# Reshaping a nanobody against a Flexivirga protein

The target is a pyridoxamine 5'-phosphate oxidase family protein from Flexivirga.

Target sequence: MSDLSEATAKALAKSKVAWLVLPDEQTVPVWYAAATDAALIVGGPGEQSVPELPPAIRVILRDKDTRAAVGPVDAWPVRLQPGTEPWEDAATALLAARQNNPPGGLREHWAAECTLWSIDLTGPHETDDEAQTVSS

Starting nanobody, numbered sequentially along its chain: QVQLVESGGGLVQAGGSLRLSCAASGSSSDPDAMGWYRQAPGKQRELVAAILSPDLTKYADSVKGRFTLSRDNAKNTVYLQMNSLKPEDTAVYYCNVDFGPDYWGQGTQVTVSS

Backbone model:
């Protein structure tokens, strides 16, 4: 359980693309919106092709300044539910990051036909911290 | 806005070679990733190859060992050397930057005859 390294945090914040590395070594290219210690992505019709993600994956990020790969690092995808505050916050960040000035109604399309993921880069509930409220 | 200029497609016999190129330009863009996708008739568009960093190029399993992607960062240009071409490689090849869903080149037809 390590802190997010400075290199990883910099790559996350400054770049806009990553590789998701699945347990079977399949790689999935994604664009993302950066959040605190997470990459937010959207997949589905009219967006990028993202398969159902397992509870633990790895991510390869890119250092924007050096162009070097950063990672692979451990990551924990969380499927976000439309109508919840986490989903609405992610949609806002993703809309702000979306290239090519998309047409209106994109948030509604994402809610109806797409999946938003938070790809968390800090340790989730897989270790001794099994609840939302950690005992420490 | 980034503009993409593709070239290099054509008709070739099985076993032959082609080299595709794509130059990205734009007053405000420095793409993080560049690569190629392809779409054959009746099939979904698929990733062929993409380069994220000098140390990281990913290829579709179907093209590994036959295709080589390279990037000239000074020119924001990506090249796809396609060797040992097979009829199954027949498709329209699209340049893409940053994995953007709406940001594609015009496409270039590659046709491999048996």
């Amino acid at each position: 359980m390590s802190d997010l390294s400075e290199a990883t945090a910099k790559a996350l914040a400054k770049s806009k693309v990553a590789w998701l590395v699945l347990p079977d070594e399949q790689t999935v290219p994604v664009w993302y919106a950066a959040a605190t210690d997470a990459a937010l992505i959207v997949g589905g019709p009219g967006e990028q092709s993202v398969p159902e993600l397992p509870p633990a994956i790895r991510v390869i990020l890119r250092d924007k300044d050096t162009r070097a790969a950063v990672g692979p690092v451990d990551a924990w995808p969380v499927r976000l539910q439309p109508g919840t505050e986490p989903w609405e916050d992610a949609a806002t960040a993703l809309l702000a990051a979306r290239q090519n000035n998309p047409p209106g109604g994109l948030r509604e399309h994402w809610a109806a036909e797409c999946t938003l993921w938070s790809i968390d880069l800090t340790g989730p509930h897989e270790t001794d911290d099994e609840a939302q409220t950690v005992s420490s | 806005q980034v503009q993409l200029v593709e070239s290099g497609g054509g008709l070739v016999q099985a076993g032959g070679s082609l080299r595709l190129s794509c130059a990205a330009s734009g007053s405000s863009s420095d793409p993080d990733a560049m690569g190629w996708y392809r779409q054959a008739p009746g099939k979904q568009r698929e990733l062929v190859a993409a380069i994220l960093s000098p140390d990281l190029t990913k290829y579709a399993d179907s093209v590994k060992g036959r295709f080589t992607l390279s990037r000239d960062n000074a020119k924001n240009t990506v090249y796809l050397q396609m060797n040992s071409l097979k009829p199954e490689d027949t498709a329209v090849y699209y340049c893409n930057v940053d994995f953007g869903p709406d940001y594609w080149g015009q496409g270039t037809q590659v046709t491999v005859s048996s």

All structures and outcomes here are computed predictions, unverified by measurement.

## CDR1 and CDR2

Together, D30G, P31L and A33L leave the binder's predicted hold far looser than that of the template, the best design so far and initially the starting nanobody. Binder D30 forms a salt bridge with target R67, which glycine cannot do, while P31 and A33 only graze the target. The variant cannot be placed reliably, so lost charge and added bulk both remain suspects.

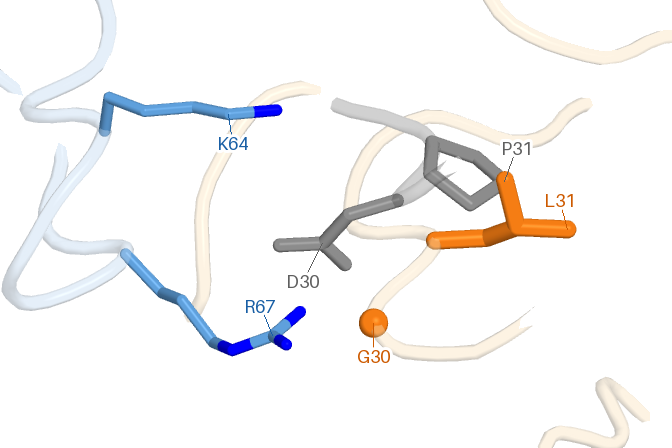
D30G and P31L are overlaid on the template's pose near target K64 and R67, with old side chains gray, new ones orange and target residues blue. Each close-up shows one of several predicted models, with close polar atoms joined by dashes; the description keeps to bonds found in a majority of the models.

With L52I, S53T and Y103P, predicted affinity is similar, and the template stays. Isoleucine keeps leucine's contacts with target V17, W19 and R62, and proline still meets target N100. Threonine trades a hydrogen bond to the target's A69 backbone for packing against R62 and R67, perhaps an even exchange.

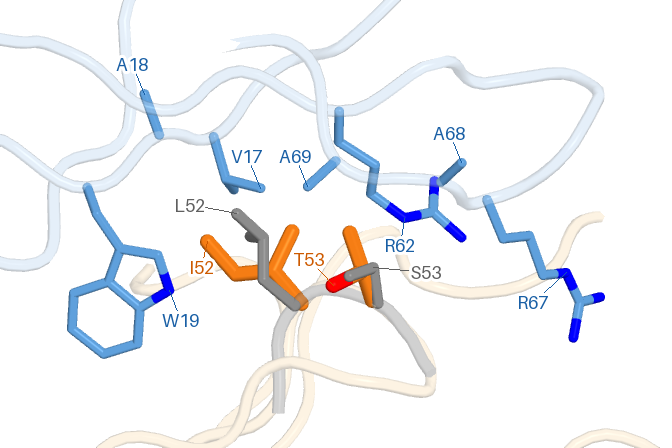
L52I and S53T appear with target V17, W19, R62, R67 and A69.

Variant D32Y, L52I, K58V is predicted to be strongly affinity-lowering, and its position is uncertain. In the template, binder D32 pairs with target K16, R62 and K64, while binder K58 lies against target W19 and T27. Since L52I is tolerated in the previous variant, suspicion falls on the other replacements, especially the loss of an acid among basic residues.

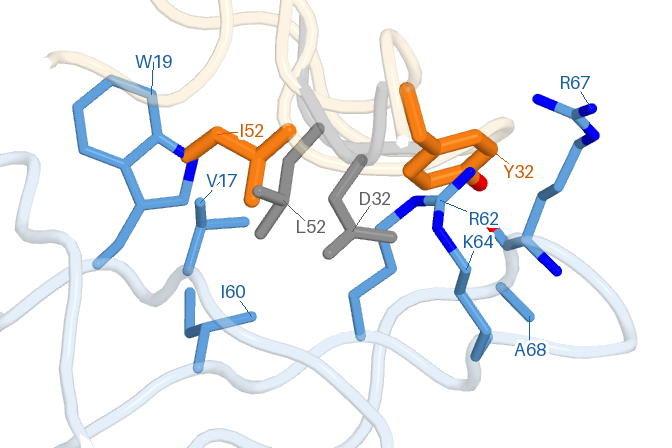
D32Y and L52I are overlaid on the template's pose near target V17, W19, R62 and K64.

D32F with Y103F leaves the modelled grip far looser, with no dependable binding geometry. Phenylalanine can reproduce neither the salt bridges of binder D32 nor its hydrogen bond to target S15. That probably matters more than removing a hydroxyl from binder Y103, which rests against target N100.

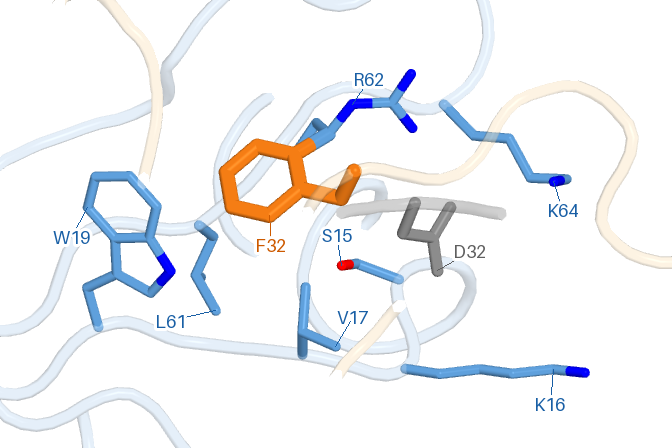
D32F is shown among target S15, K16, R62 and K64.

## The surface around target W19 and W31

For D30Q with F99S, computed affinity is far lower, and the new contacts are unresolved. Binder F99 covers target V17, W19, P29 and V30, a hydrophobic patch that small, polar serine should suit poorly. Glutamine also removes the charge facing target R67, so either replacement could be responsible.

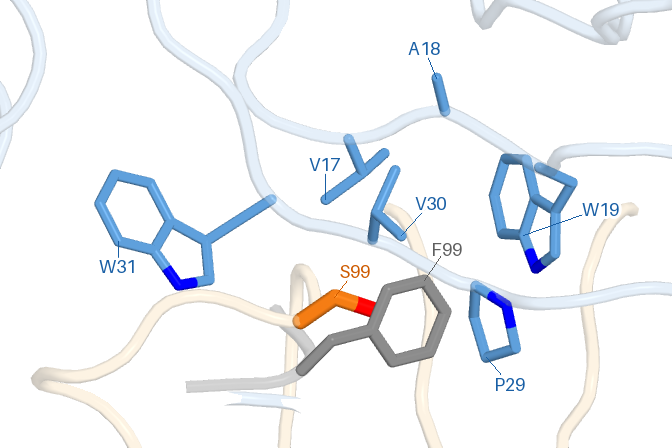
F99S is shown beside target V17, W19, P29 and V30.

Variant P31L, L56I, K58N is predicted to lower affinity. Binder I56 keeps leucine's partners, L31 gains a backbone hydrogen bond to target R62, and N58 hydrogen-bonds to target T27 while still touching W19. Binder S53 loses its packing against target A69, but the contacts do not clearly explain the decline.

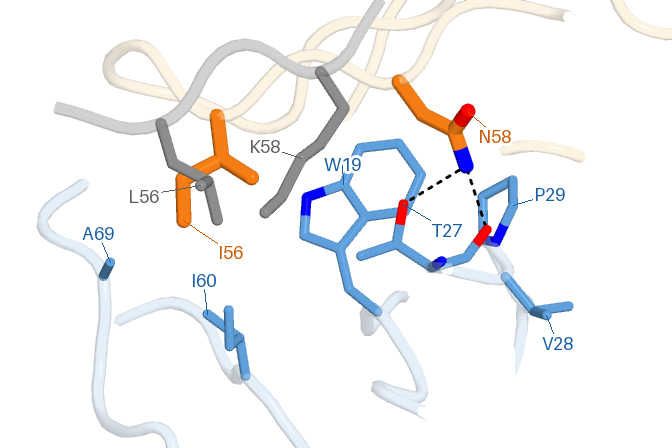
L56I and K58N appear with target W19, T27, I60 and A69.

K58I with P101V leaves the predicted hold tighter, and this variant becomes the template. Isoleucine gives up target T27 but stays against W19, whose indole ring may prefer a nonpolar neighbor to lysine. In CDR3, valine meets target E47 and Q48, whereas proline meets W31. Neither replacement can be credited alone.

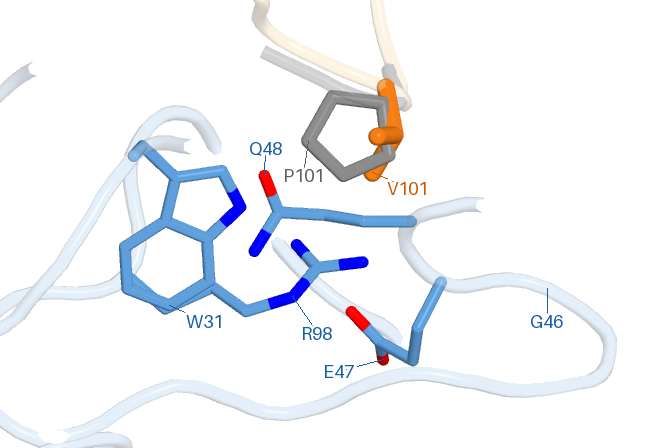
P101V is shown near target W31, E47 and Q48.

With I58T, V101P and D102E, expected affinity is far below the new template's. Proline returns to target W31, and glutamate preserves the salt bridge to target R98. Threonine still touches target W19, but binder A50 no longer does. Poorer nonpolar cover of that ring is a plausible cause, though the contact changes look modest for such a large drop.

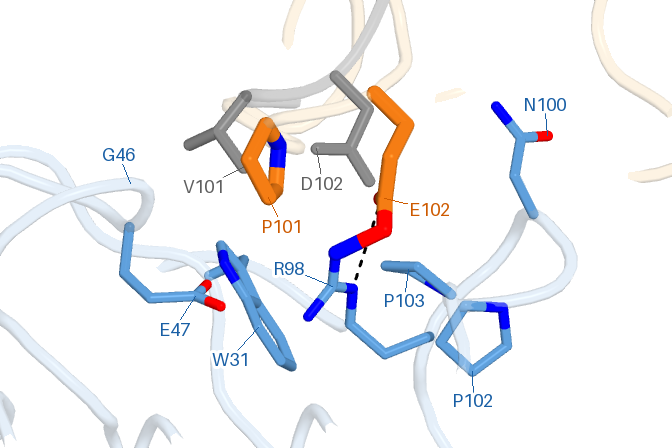
D102E and V101P appear with target W31, R98 and N100.

Variant S53Y, P54Y, Y103E is modelled as strongly affinity-lowering and finds no convincing placement. Binder S53 and P54 sit against the target's R67 to A69 stretch, where tyrosines may be too bulky. Binder Y103 only brushes target N100 in this template, so it has little direct contact to lose.

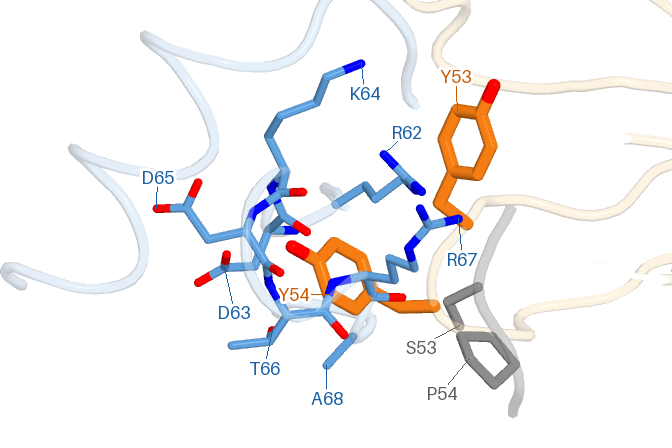
S53Y and P54Y are overlaid on the template's pose near target R62, R67 and A68.

I58F, F99L and V101P leave the computed hold tighter, and all are carried into the template. Binder F58 reaches target P29 as well as W19, while L99 releases W19 but keeps V17, P29 and V30. Binder P101 leaves target E47 and Q48 for W31 and R98.

Elsewhere, binder D30 gains a salt bridge to target R62, and binder D102 gains hydrogen bonds with target Q99 and N100. Moving the aromatic ring from CDR3 to CDR2 may let the whole face seat better, although the individual contributions cannot be separated.

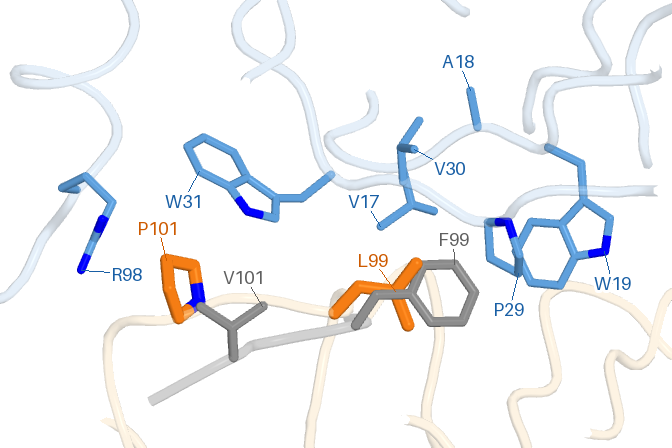
F99L and V101P appear with target V17, W19, P29, V30, W31 and R98.

## The target's basic patch and its neighbors

For D30N with D32S, predicted affinity is lower than that of this template. Both new residues still make hydrogen bonds, but the salt bridges to target R62, K64 and R67 vanish, as does the one between binder D98 and target K16. Polarity alone seems an incomplete substitute for negative charge.

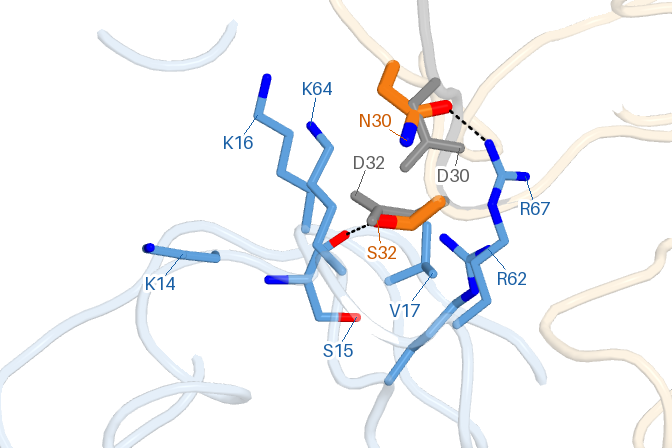
D32S and D30N are shown among target S15, K16, R62, K64 and R67.

Variant D30Q, A33M, F58S is predicted to weaken binding greatly. Glutamine offers a hydrogen bond to target R67 in place of salt bridges, and methionine keeps alanine's contact with target V17. Serine still touches target W19 and P29, but has much less nonpolar surface than phenylalanine. Binder L52 also loses its backbone hydrogen bond to target R62, so several losses may add up.

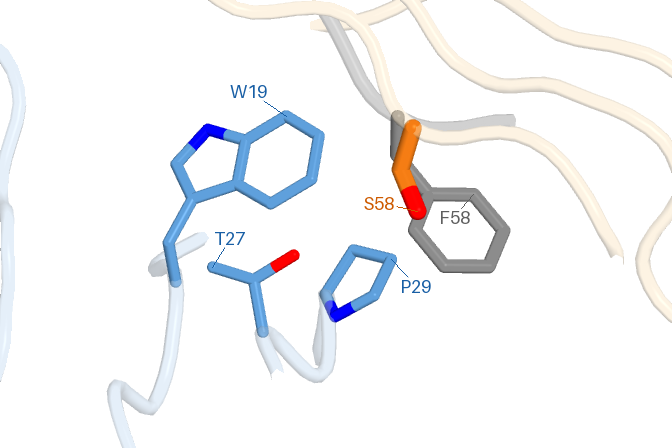
F58S is shown beside target W19, T27 and P29.

D32Q, A33F and D98W leave the expected grip far looser, without a trustworthy arrangement of the complex. Binder D32 pairs with target R62 and K64, and binder D98 with target K16. Removing both acids probably costs attraction, and phenylalanine may crowd target V17.

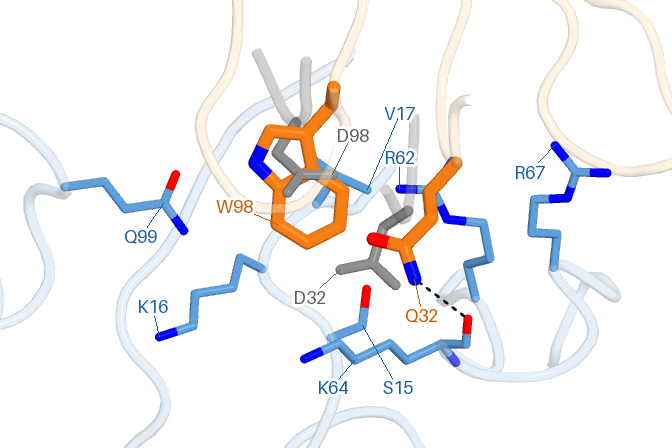
D32Q and D98W appear with target K16, V17, R62 and K64.

With D30L, F58V and L99F, modelled affinity is far lower, and the binder's orientation is unclear. Leucine cannot pair with target R62 and R67, and valine offers target W19 and P29 less surface. Binder F99 is present in earlier templates, so its return alone is a less likely cause.

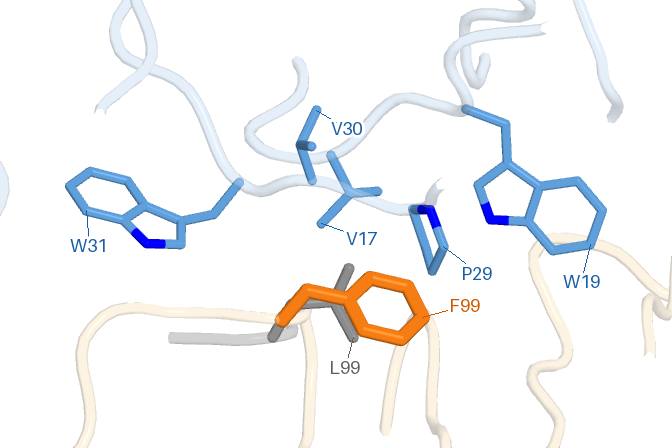
L99F is shown beside target V17, W19, P29 and V30.

Variant D30A, L52F is computed to be affinity-lowering. Phenylalanine keeps target V17, W19 and the backbone hydrogen bond to R62, but packs against A18 instead of R62. Alanine scarcely reaches target K64 and R67, and its missing salt bridges may explain the decline.

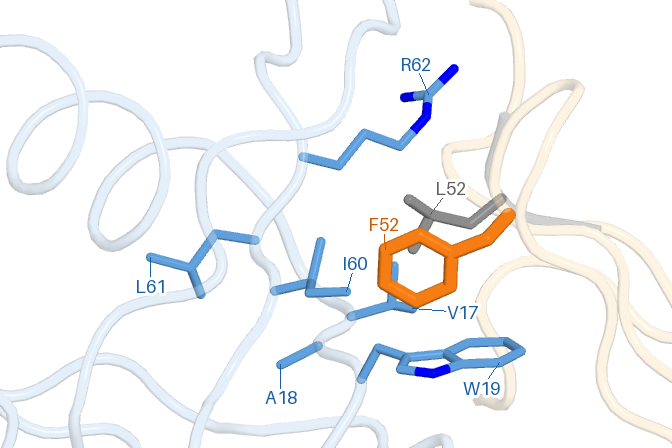
L52F appears with target V17, A18, W19 and R62.

D30W, D32Y and F58M leave the predicted hold far looser, with no reliable picture of the contacts. Large aromatics replace the acids facing target R62, K64 and R67, probably combining crowding with lost attraction. The effect of methionine beside target W19 cannot be read separately.

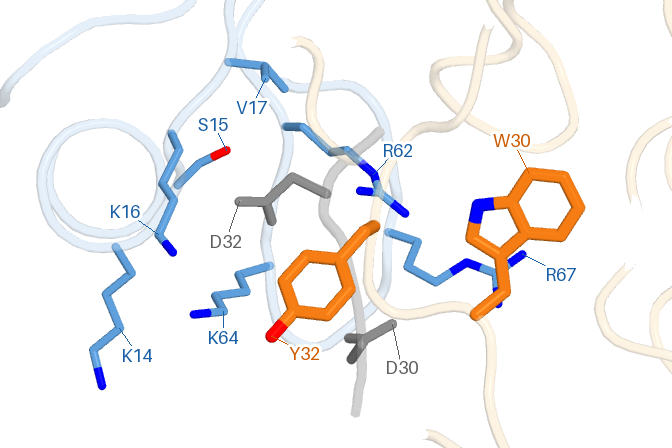
D32Y and D30W are shown among target K16, R62, K64 and R67.

## The whole interface

The best design is the template produced by I58F, F99L and V101P. Because proline returns at binder position 101, it differs from the start only by K58F and F99L. It is predicted to bind far better than the starting nanobody, with moderate confidence in the modelled interface.

Final sequence: QVQLVESGGGLVQAGGSLRLSCAASGSSSDPDAMGWYRQAPGKQRELVAAILSPDLTFYADSVKGRFTLSRDNAKNTVYLQMNSLKPEDTAVYYCNVDLGPDYWGQGTQVTVSS

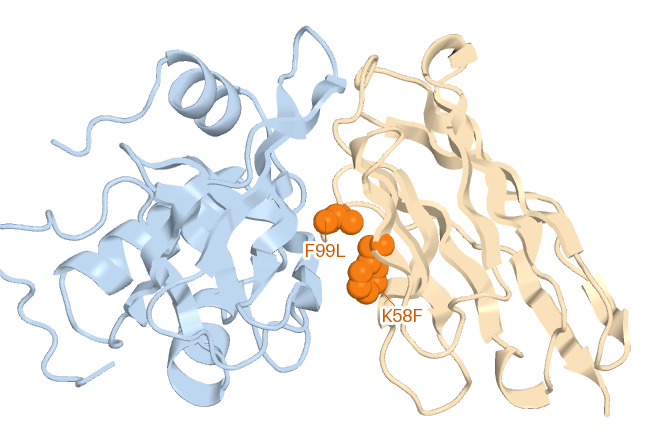
The final complex shows the target in pale blue and the binder in pale orange, with K58F and F99L as orange spheres.

The predictions favor aspartates at binder positions 30 and 32, facing target R62, K64 and R67. Every variant that replaces either fares worse, though always alongside other replacements. Binder D98 and D102 extend this charge pairing to target K16 and R98.

Across target V17, W19, P29 and V30, the favored surface is nonpolar: binder F58 combined with L99, supported by L52 and L56, with P101 against target W31. Isoleucine appears tolerated at binder position 52. The predictions argue against neutral or bulky substitutes for the CDR1 acids and, more tentatively, against small polar side chains at binder positions 58 and 99 or paired tyrosines at 53 and 54.